# Substitutions in a minibinder against a GAF domain-containing protein

The starting design was a 74-residue minibinder that lay with its first helix and first strand against a GAF domain-containing protein from the Bacteroidota/Chlorobiota group. All structures and binding outcomes were computed predictions, and none was measured.

Target sequence, possibly one domain of the protein: MQKIDFQLNHAQLIKGKLHQTLGNEKNFISNASNFVSLVYHNFDAVSWAGFYFLSNEHLVLGPFQGKSACVRIPISQGVCGSAARNKKTIIVPDVHKFPGYIPCDPTANSEMVIPVIYKNKLIGVFDLDSPIYNRFTQQESELISELLEVLLFNSIVEPLIRYYESTA

Starting design: RLRDVDVAEALDRAIDALGGADVVPVEAADDVDLDDVDLDDDGVIQVGDDDASLYLPLPTPGRLRRYVVRRARQ

Predicted structure:
């Protein structure tokens, strides 16, 4: 009960912070950079958060917070690839027991990857890592998915899509 | 057959077999002997009511690792 009430208040606080941070800014890279910072600093024990954008058969690193990461992930591989191919959020309680895991960060023990879909088109994924096992929940995936919709609605996204489609 | 399994394709098949859900928890469960599991003609996937098991070969002959893909609550 108390834990659930805290999560609901936290959700409303985060949504308010996002709207305040985005304001009237339309630049997607700027907004996505602030979005990543917001998630990284407002969800406990997140050691990495960032975007990968679809470019041909790869997911290519976008804005992120955390240590250096893999720059390109083949869409056929990893948790990020699985989320992109299936267009479903993938929650992994223990990354070392995920078939085909790509260990970009050796300190990560759990991971959640949310597909980023704009106007019914997969444009990338949003990836979160934690050193805590079993860190990520369905409720958090739903909250962050709602936050992603706000980010996309507030931003001019098409130039980013064209940029990544034009880079090999 | 199990030795030729494309891991990504098998995982996609397991996720697809559960259907419907937007959120898919994926966990490793345990290692088992091939002789102790009753795999169907596909050889790698067993689908339950709320989960699917994916069996992938280990380097040791006759040993498999079981992975569980669960339907998100909904």
């Amino acid at each position: 009960m108390q834990k659930i009430d805290f999560q609901l208040n936290h959700a409303q606080l985060i949504k308010g912070k996002l709207h305040q941070t985005l304001g009237n800014e339309k630049n997607f890279i700027s907004n996505a950079s602030n979005f990543v910072s917001l998630v990284y600093h407002n969800f406990d024990a997140v050691s990495w958060a960032g975007f990968y954008f679809l470019s041909n058969e790869h997911l290519v690193l976008g804005p992120f917070q955390g240590k250096s990461a893999c720059v390109r992930i083949p869409i056929s591989q990893g948790v990020c690839g699985s989320a992109a191919r299936n267009k479903k959020t993938i929650i992994v309680p223990d990354v070392h027991k995920f078939p085909g895991y790509i260990p970009c960060d050796p300190t990560a023990n759990s991971e959640m990857v949310i597909p980023v879909i704009y106007k019914n088109k997969l444009i990338g994924v949003f990836d979160l890592d934690s050193p805590i096992y079993n860190r990520f929940t369905q409720q958090e995936s739903e909250l962050i998915s709602e936050l992603l919709e706000v980010l996309l609605f507030n931003s001019i996204v098409e130039p980013l899509i064209r940029y990544y489609e034009s880079t090999a | 057959r199990l030795r030729d399994v494309d891991v990504a394709e098998a995982l996609d098949r397991a996720i697809d077999a559960l259907g419907g859900a937007d959120v898919v928890p994926v966990e490793a469960a345990d290692d088992v002997d091939l002789d102790d599991v009753d795999l169907d003609d596909d050889g790698v996937i067993q689908v339950g009511d709320d989960d699917a098991s994916l069996y992938l070969p280990l380097p040791t002959p006759g040993r498999l690792r079981r992975y569980v893909v669960r339907r998100a609550r909904q």

Residues numbered above 74 here are the target's, and the rest are the binder's. The binder's backbone paired with a target strand, D22 hydrogen-bonding to T89, V26 to I91, and V24 to both. On the first helix, D12 formed a salt bridge with R85, and I15 rested against N86 and K88. V7, L11, V26, A28, L56 and Y67 gathered around the target loop spanning K97 to P99. This design was the first lead, and each variant was built from and compared with the current lead.

## V5L + S53N + L54V

Neither V5, in a loop, nor S53, in the third strand, had a steady target contact, while L54 grazed target P99. If these substitutions went ahead, the current lead was expected to remain the better binder. None of the new residues held a contact. Losing the touch on P99 may have mattered, but the interface offered little explanation.

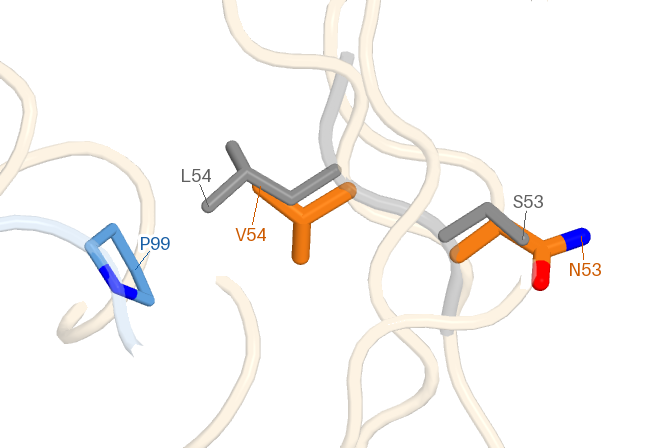
L54V and S53N are shown near target P99, with old side chains gray, new ones orange and target residues blue. Each close-up shows one of several predicted models, with close polar atoms joined by dashes; the text goes by what most predictions agree on, which may be fewer bonds.

## D22P + V23T

Loop residue D22 shared a backbone hydrogen bond with target T89, and V23, in the first strand, lay against T89, I91 and Q138. With D22P + V23T in place, the modelled binder appeared to underperform the current lead. It could not be placed reliably on the target, so no contacts explained the result, and neither substitution could be blamed alone.

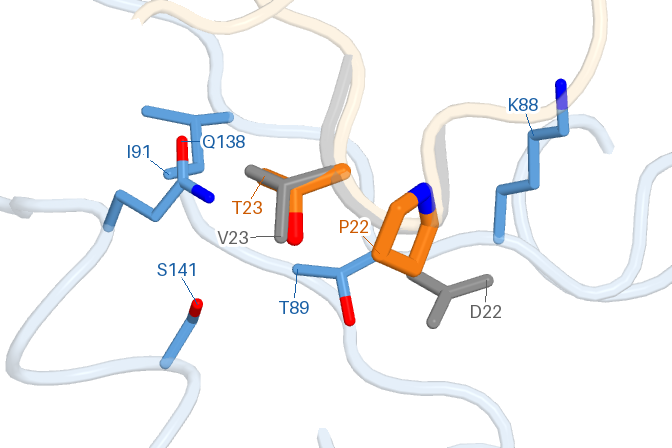
V23T and D22P are shown with target K88, T89, I91, Q138 and S141.

## P25F + E27Q

In the first strand, P25 only brushed target I91, and E27 rested on P93. According to the prediction, the P25F + E27Q variant bound better than the current lead, and it took over that role. F25 packed against I91, Q27 stayed on P93, and A72 reached Q138, although V23 lost its packing against Q138 and V24 against K88. Fuller hydrophobic cover of I91 plausibly helped, but its effect could not be separated from the removal of a charge at position 27.

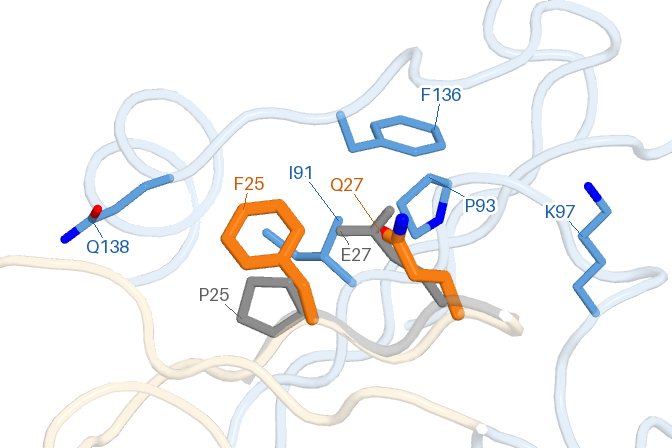
P25F and E27Q are shown with target I91, P93, K97, F136 and Q138.

## A21L + F25I + Y67F

Loop residue A21 hydrogen-bonded through its backbone to target K88, F25 covered I91, and Y67, in the fourth strand, lay against K97 and P99. In predicted binding, the advantage went to the current lead. These contacts all survived, while I25 added P93 and L11 added P99, leaving the decline unexplained.

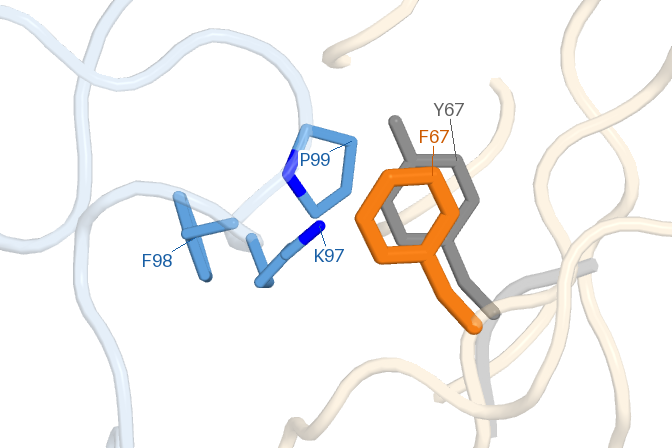
Y67F is shown with target K97, F98 and P99.

## L18E + A72R

Both positions lay in loops, where L18 had no lasting target contact and A72 leaned on Q138. If this pair went ahead, the current lead was expected to be roughly matched as a binder, so it was retained. R72 only grazed Q138 and I15 left K88, but L11 gained P99, V23 gained Q138 and Y67 gained F98. These small shifts may have offset one another.

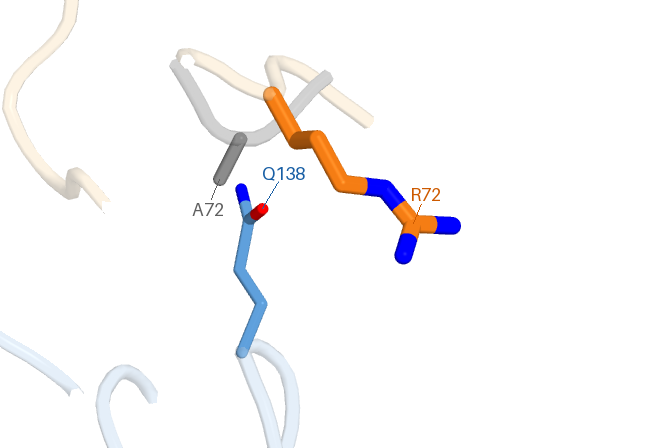
A72R is shown beside target Q138.

## L56Y

L56, in the third strand, rested against target P99. With L56Y in place, the binder appeared about equal to the current lead in predicted binding, and the substitution was not kept. Y56 made no steady contact, suggesting that this position's packing was dispensable, perhaps because V7 and Y67 also covered P99.

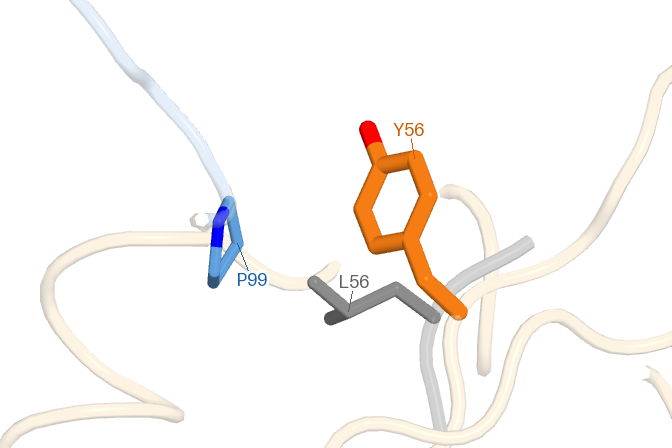
L56Y is shown near target P99.

## I15N + A28M

Helix residue I15 lay against target N86 and K88. A28, in the first strand, packed against K97 and shared a backbone hydrogen bond with it. According to the prediction, this variant bound far worse than the current lead. M28 kept both interactions, but N15 scarcely reached K88, D12 lost its bonds to R85 and N86, and A21 lost its bond to K88. Instead, D6 paired with R85, and A8 met S82 and R85. The helix seemed to have shifted, possibly because polar asparagine could not supply isoleucine's packing, although A28M may have contributed.

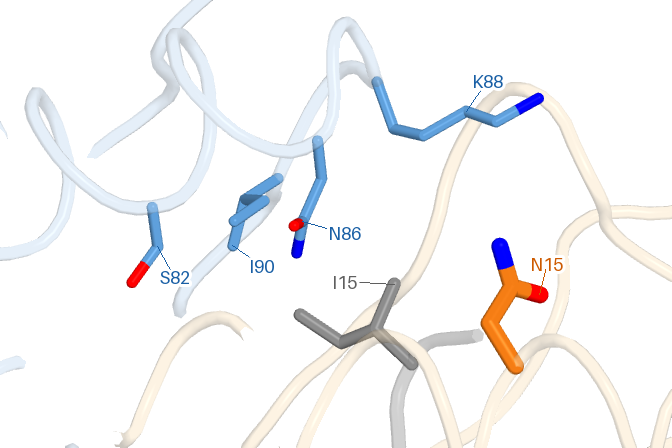
I15N is shown with target S82, N86, K88 and I90.

## V23Y

V23 sat against T89 and I91 on the target strand. Between V23Y and the current lead, the predicted binding advantage lay with the lead. Tyrosine kept T89 but left I91, extending to S141 and E142 on a target helix. The ring was probably too large for the space that a short, branched side chain had occupied.

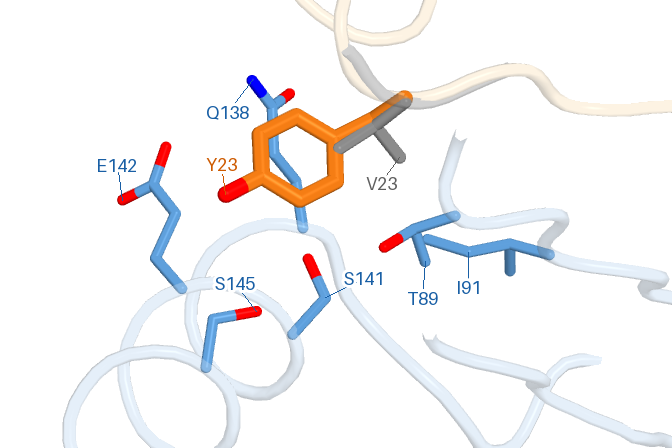
V23Y is shown with target T89, I91, Q138, S141, E142 and S145.

## L11T + D12E

On the first helix, L11 packed against target F98, while D12 formed the salt bridge with R85 and a hydrogen bond to N86. If both substitutions went ahead, the current lead was expected to be by far the better binder. No reliable bound arrangement emerged. Threonine offers an aromatic ring less hydrophobic surface, and glutamate holds its charge farther out than aspartate, so either could have unsettled the helix's fit.

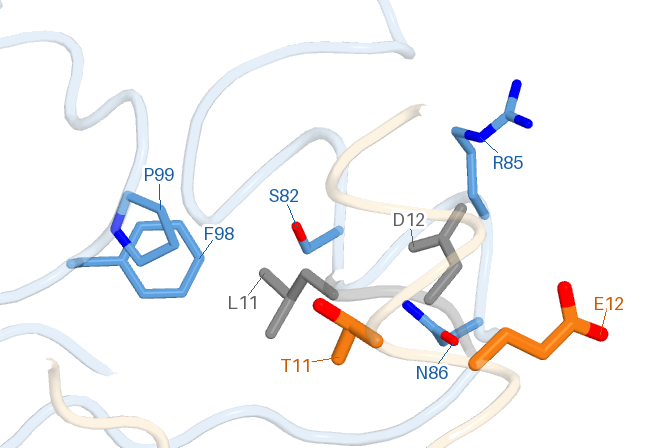
D12E and L11T are shown with target S82, R85, N86, F98 and P99.

## V23Y + Q74S

V23 contacted target T89 and I91, and the terminal Q74 lightly touched Q138. With V23Y + Q74S in place, the modelled binder appeared weaker than the current lead. Y23 met T89, Q138, S141 and E142, while S74 held no contact. Tyrosine had again given up I91, and its wider reach apparently did not compensate.

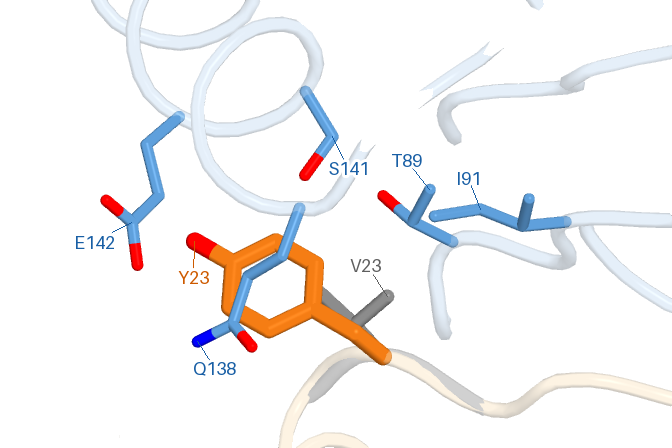
V23Y is shown with target T89, I91, Q138, S141 and E142.

## V24P + F25W

The V24 backbone paired with target T89 and I91, and F25 lay over I91. The prediction had this variant binding less well than the current lead. P24 kept the I91 bond and touched K88 but lost the T89 bond, while W25 moved to P93. D22 also lost T89, and I15 and A21 lost K88, although L11 gained P99 and Q27 gained K97. Proline lacks an amide hydrogen, which probably frayed the strand pairing, but tryptophan's share was unresolved.

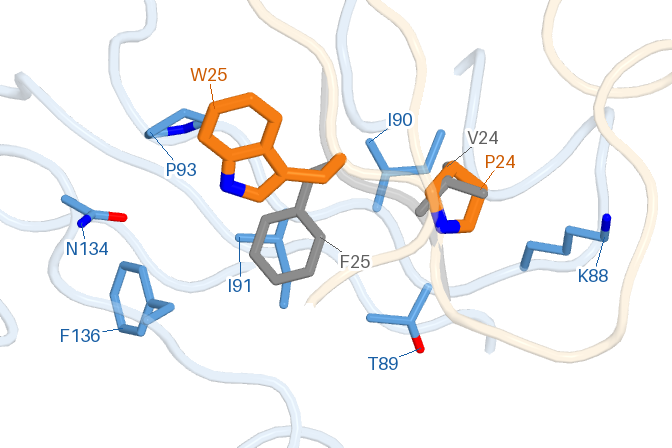
V24P and F25W are shown with target K88, T89, I90, I91, P93, N134 and F136.

## L11V + L56F + Q74V

L11 rested on target F98, L56 rested on P99, and Q74 brushed Q138. The computed binding comparison favored the current lead. V11 contacted P99 in place of F98, F56 stayed on P99, and V74 had no steady partner. Both variants that shortened L11 had now fared poorly, hinting that its reach to F98 mattered, though neither isolated it.

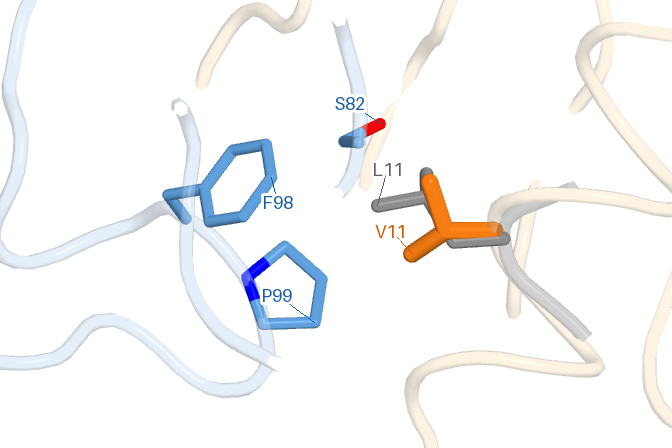
L11V is shown with target S82, F98 and P99.

## Y67D

Y67 lay against K97 and P99 in the target loop. If Y67D went ahead, the current lead was predicted to remain much the stronger binder. The variant could not be positioned with confidence. Although aspartate might in principle pair with lysine, this site seemed to need a broad ring against the proline and the lysine's hydrocarbon stem. The charge may also have disturbed the binder's own fold.

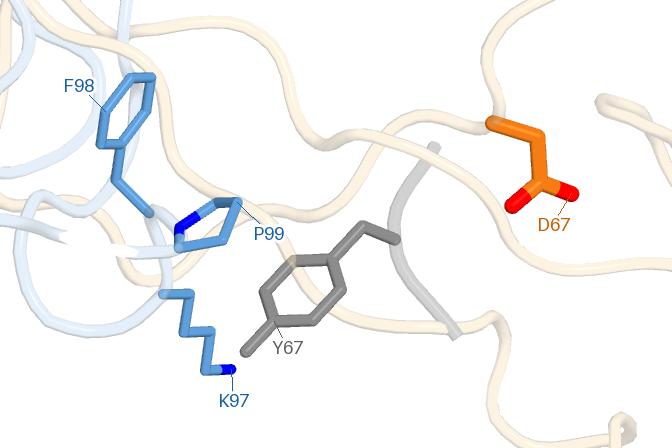
Y67D is shown laid onto the earlier design's pose, with target K97, F98 and P99.

## V23T

V23, lying against target T89 and I91, was this time changed to threonine alone. With V23T in place, the modelled binder appeared to outbind the current lead, and the substitution was carried forward. T23 kept both contacts. Unlike tyrosine, threonine preserved valine's compact branched shape, and its hydroxyl probably suited the polar surroundings near Q138 and S141.

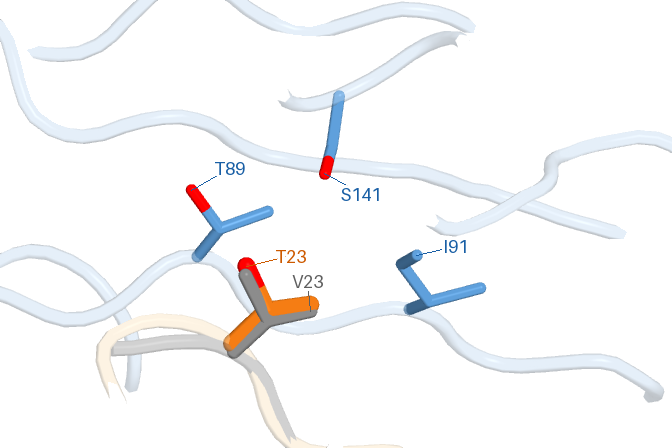
V23T is shown with target T89, I91 and S141.

## I15V

I15 extended from the first helix to target N86 and K88. According to the prediction, the I15V variant bound worse than the current lead. Valine touched the same residues but, being one carbon smaller, presumably filled the space less completely.

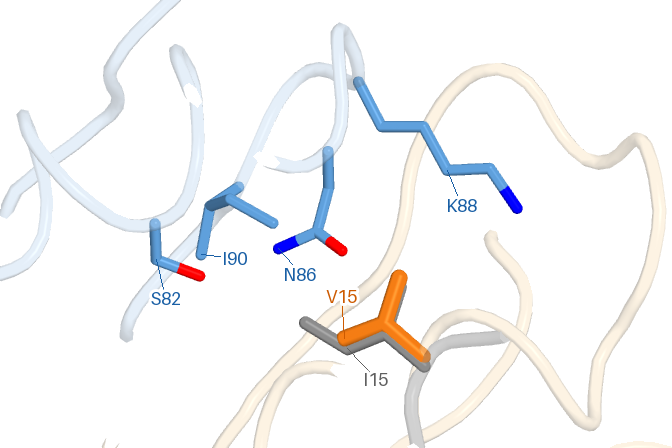
I15V is shown with target S82, N86, K88 and I90.

## A8M + A28L

Helix residue A8 grazed target S76 and R85, while A28 both packed against K97 and paired with its backbone. In predicted binding, the current lead held a large advantage. M8 brushed S76, Q77, G78, S82, R85, F98, P99 and G100 without settling against any, and L28 kept its packing but lost the backbone bond. Crowding at either former alanine was a plausible cause.

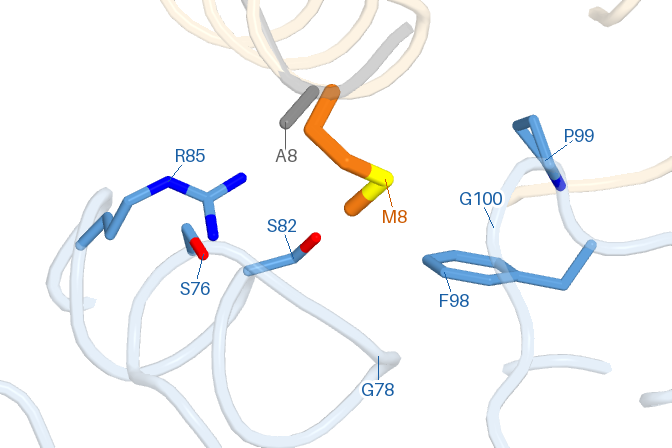
A8M is shown with target S76, G78, S82, R85, F98, P99 and G100.

## G19P + D22P + F25V

In the loop before the first strand, G19 and D22 made backbone hydrogen bonds to target K88 and T89, respectively. F25 covered I91. If these substitutions went ahead, the current lead was expected to be outperformed, and all three were kept. P19 lost its contact, but the L18 backbone took up a bond to K88. P22 retained T89, as a proline can through its carbonyl, and V25 packed against both I91 and P93. The prolines may have stiffened the loop in a useful shape, although no substitution was isolated.

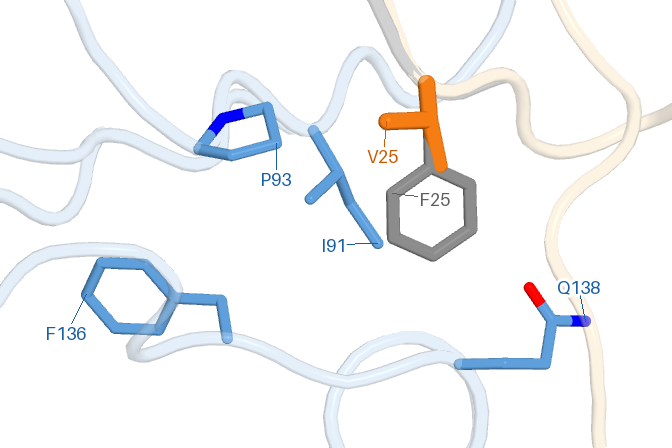
F25V is shown with target I91, P93, F136 and Q138.

## G19P + D22P + V23T + P25V + E27Q

The last variant was the best overall, with a confidently modelled interface and far better predicted binding than the starting design.

Final design: RLRDVDVAEALDRAIDALPGAPTVVVQAADDVDLDDVDLDDDGVIQVGDDDASLYLPLPTPGRLRRYVVRRARQ

In this complex, T23 hydrogen-bonded to target Q138 and S141, and Q74 to E142. The design contained both D22P and V23T, a pair that had lowered predicted binding in the starting design, so their effect apparently depended on the surrounding sequence.

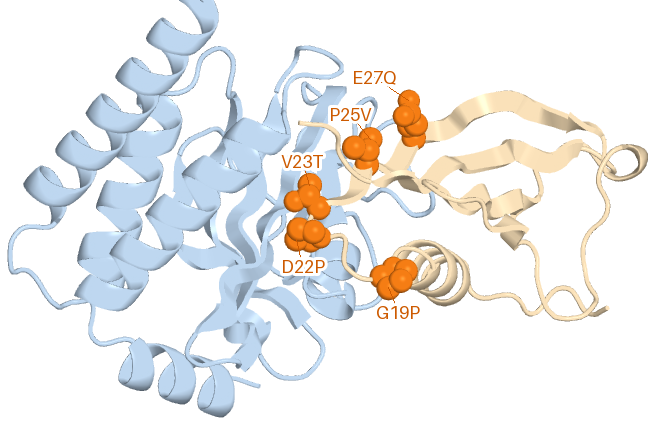
The whole final complex is shown with the target pale blue, the binder pale orange and side chains that differ from the start as orange spheres.

## What the predictions favored

The predictions favored a binder whose backbone at positions 22, 24 and 26 paired with target T89 and I91. Proline was accommodated at loop positions 19 and 22 in the final sequence, but appeared unsuitable at 24, where the pairing needed an amide hydrogen. Position 23 did best with small, branched threonine and poorly with tyrosine. At 25, a hydrophobic side chain touching I91 accompanied gains without guaranteeing them, and valine was large enough.

On the first helix, the favored arrangement kept leucine at 11 against target F98, aspartate at 12 against R85 and N86, and isoleucine at 15 against N86 and K88. Tyrosine at 67 suited the target's K97 and P99, whereas position 56 was more forgiving. The predictions argued against shortening I15 or placing aspartate at 67 and, less certainly because the substitutions came in groups, against shortening L11, lengthening D12 or enlarging A8 and A28.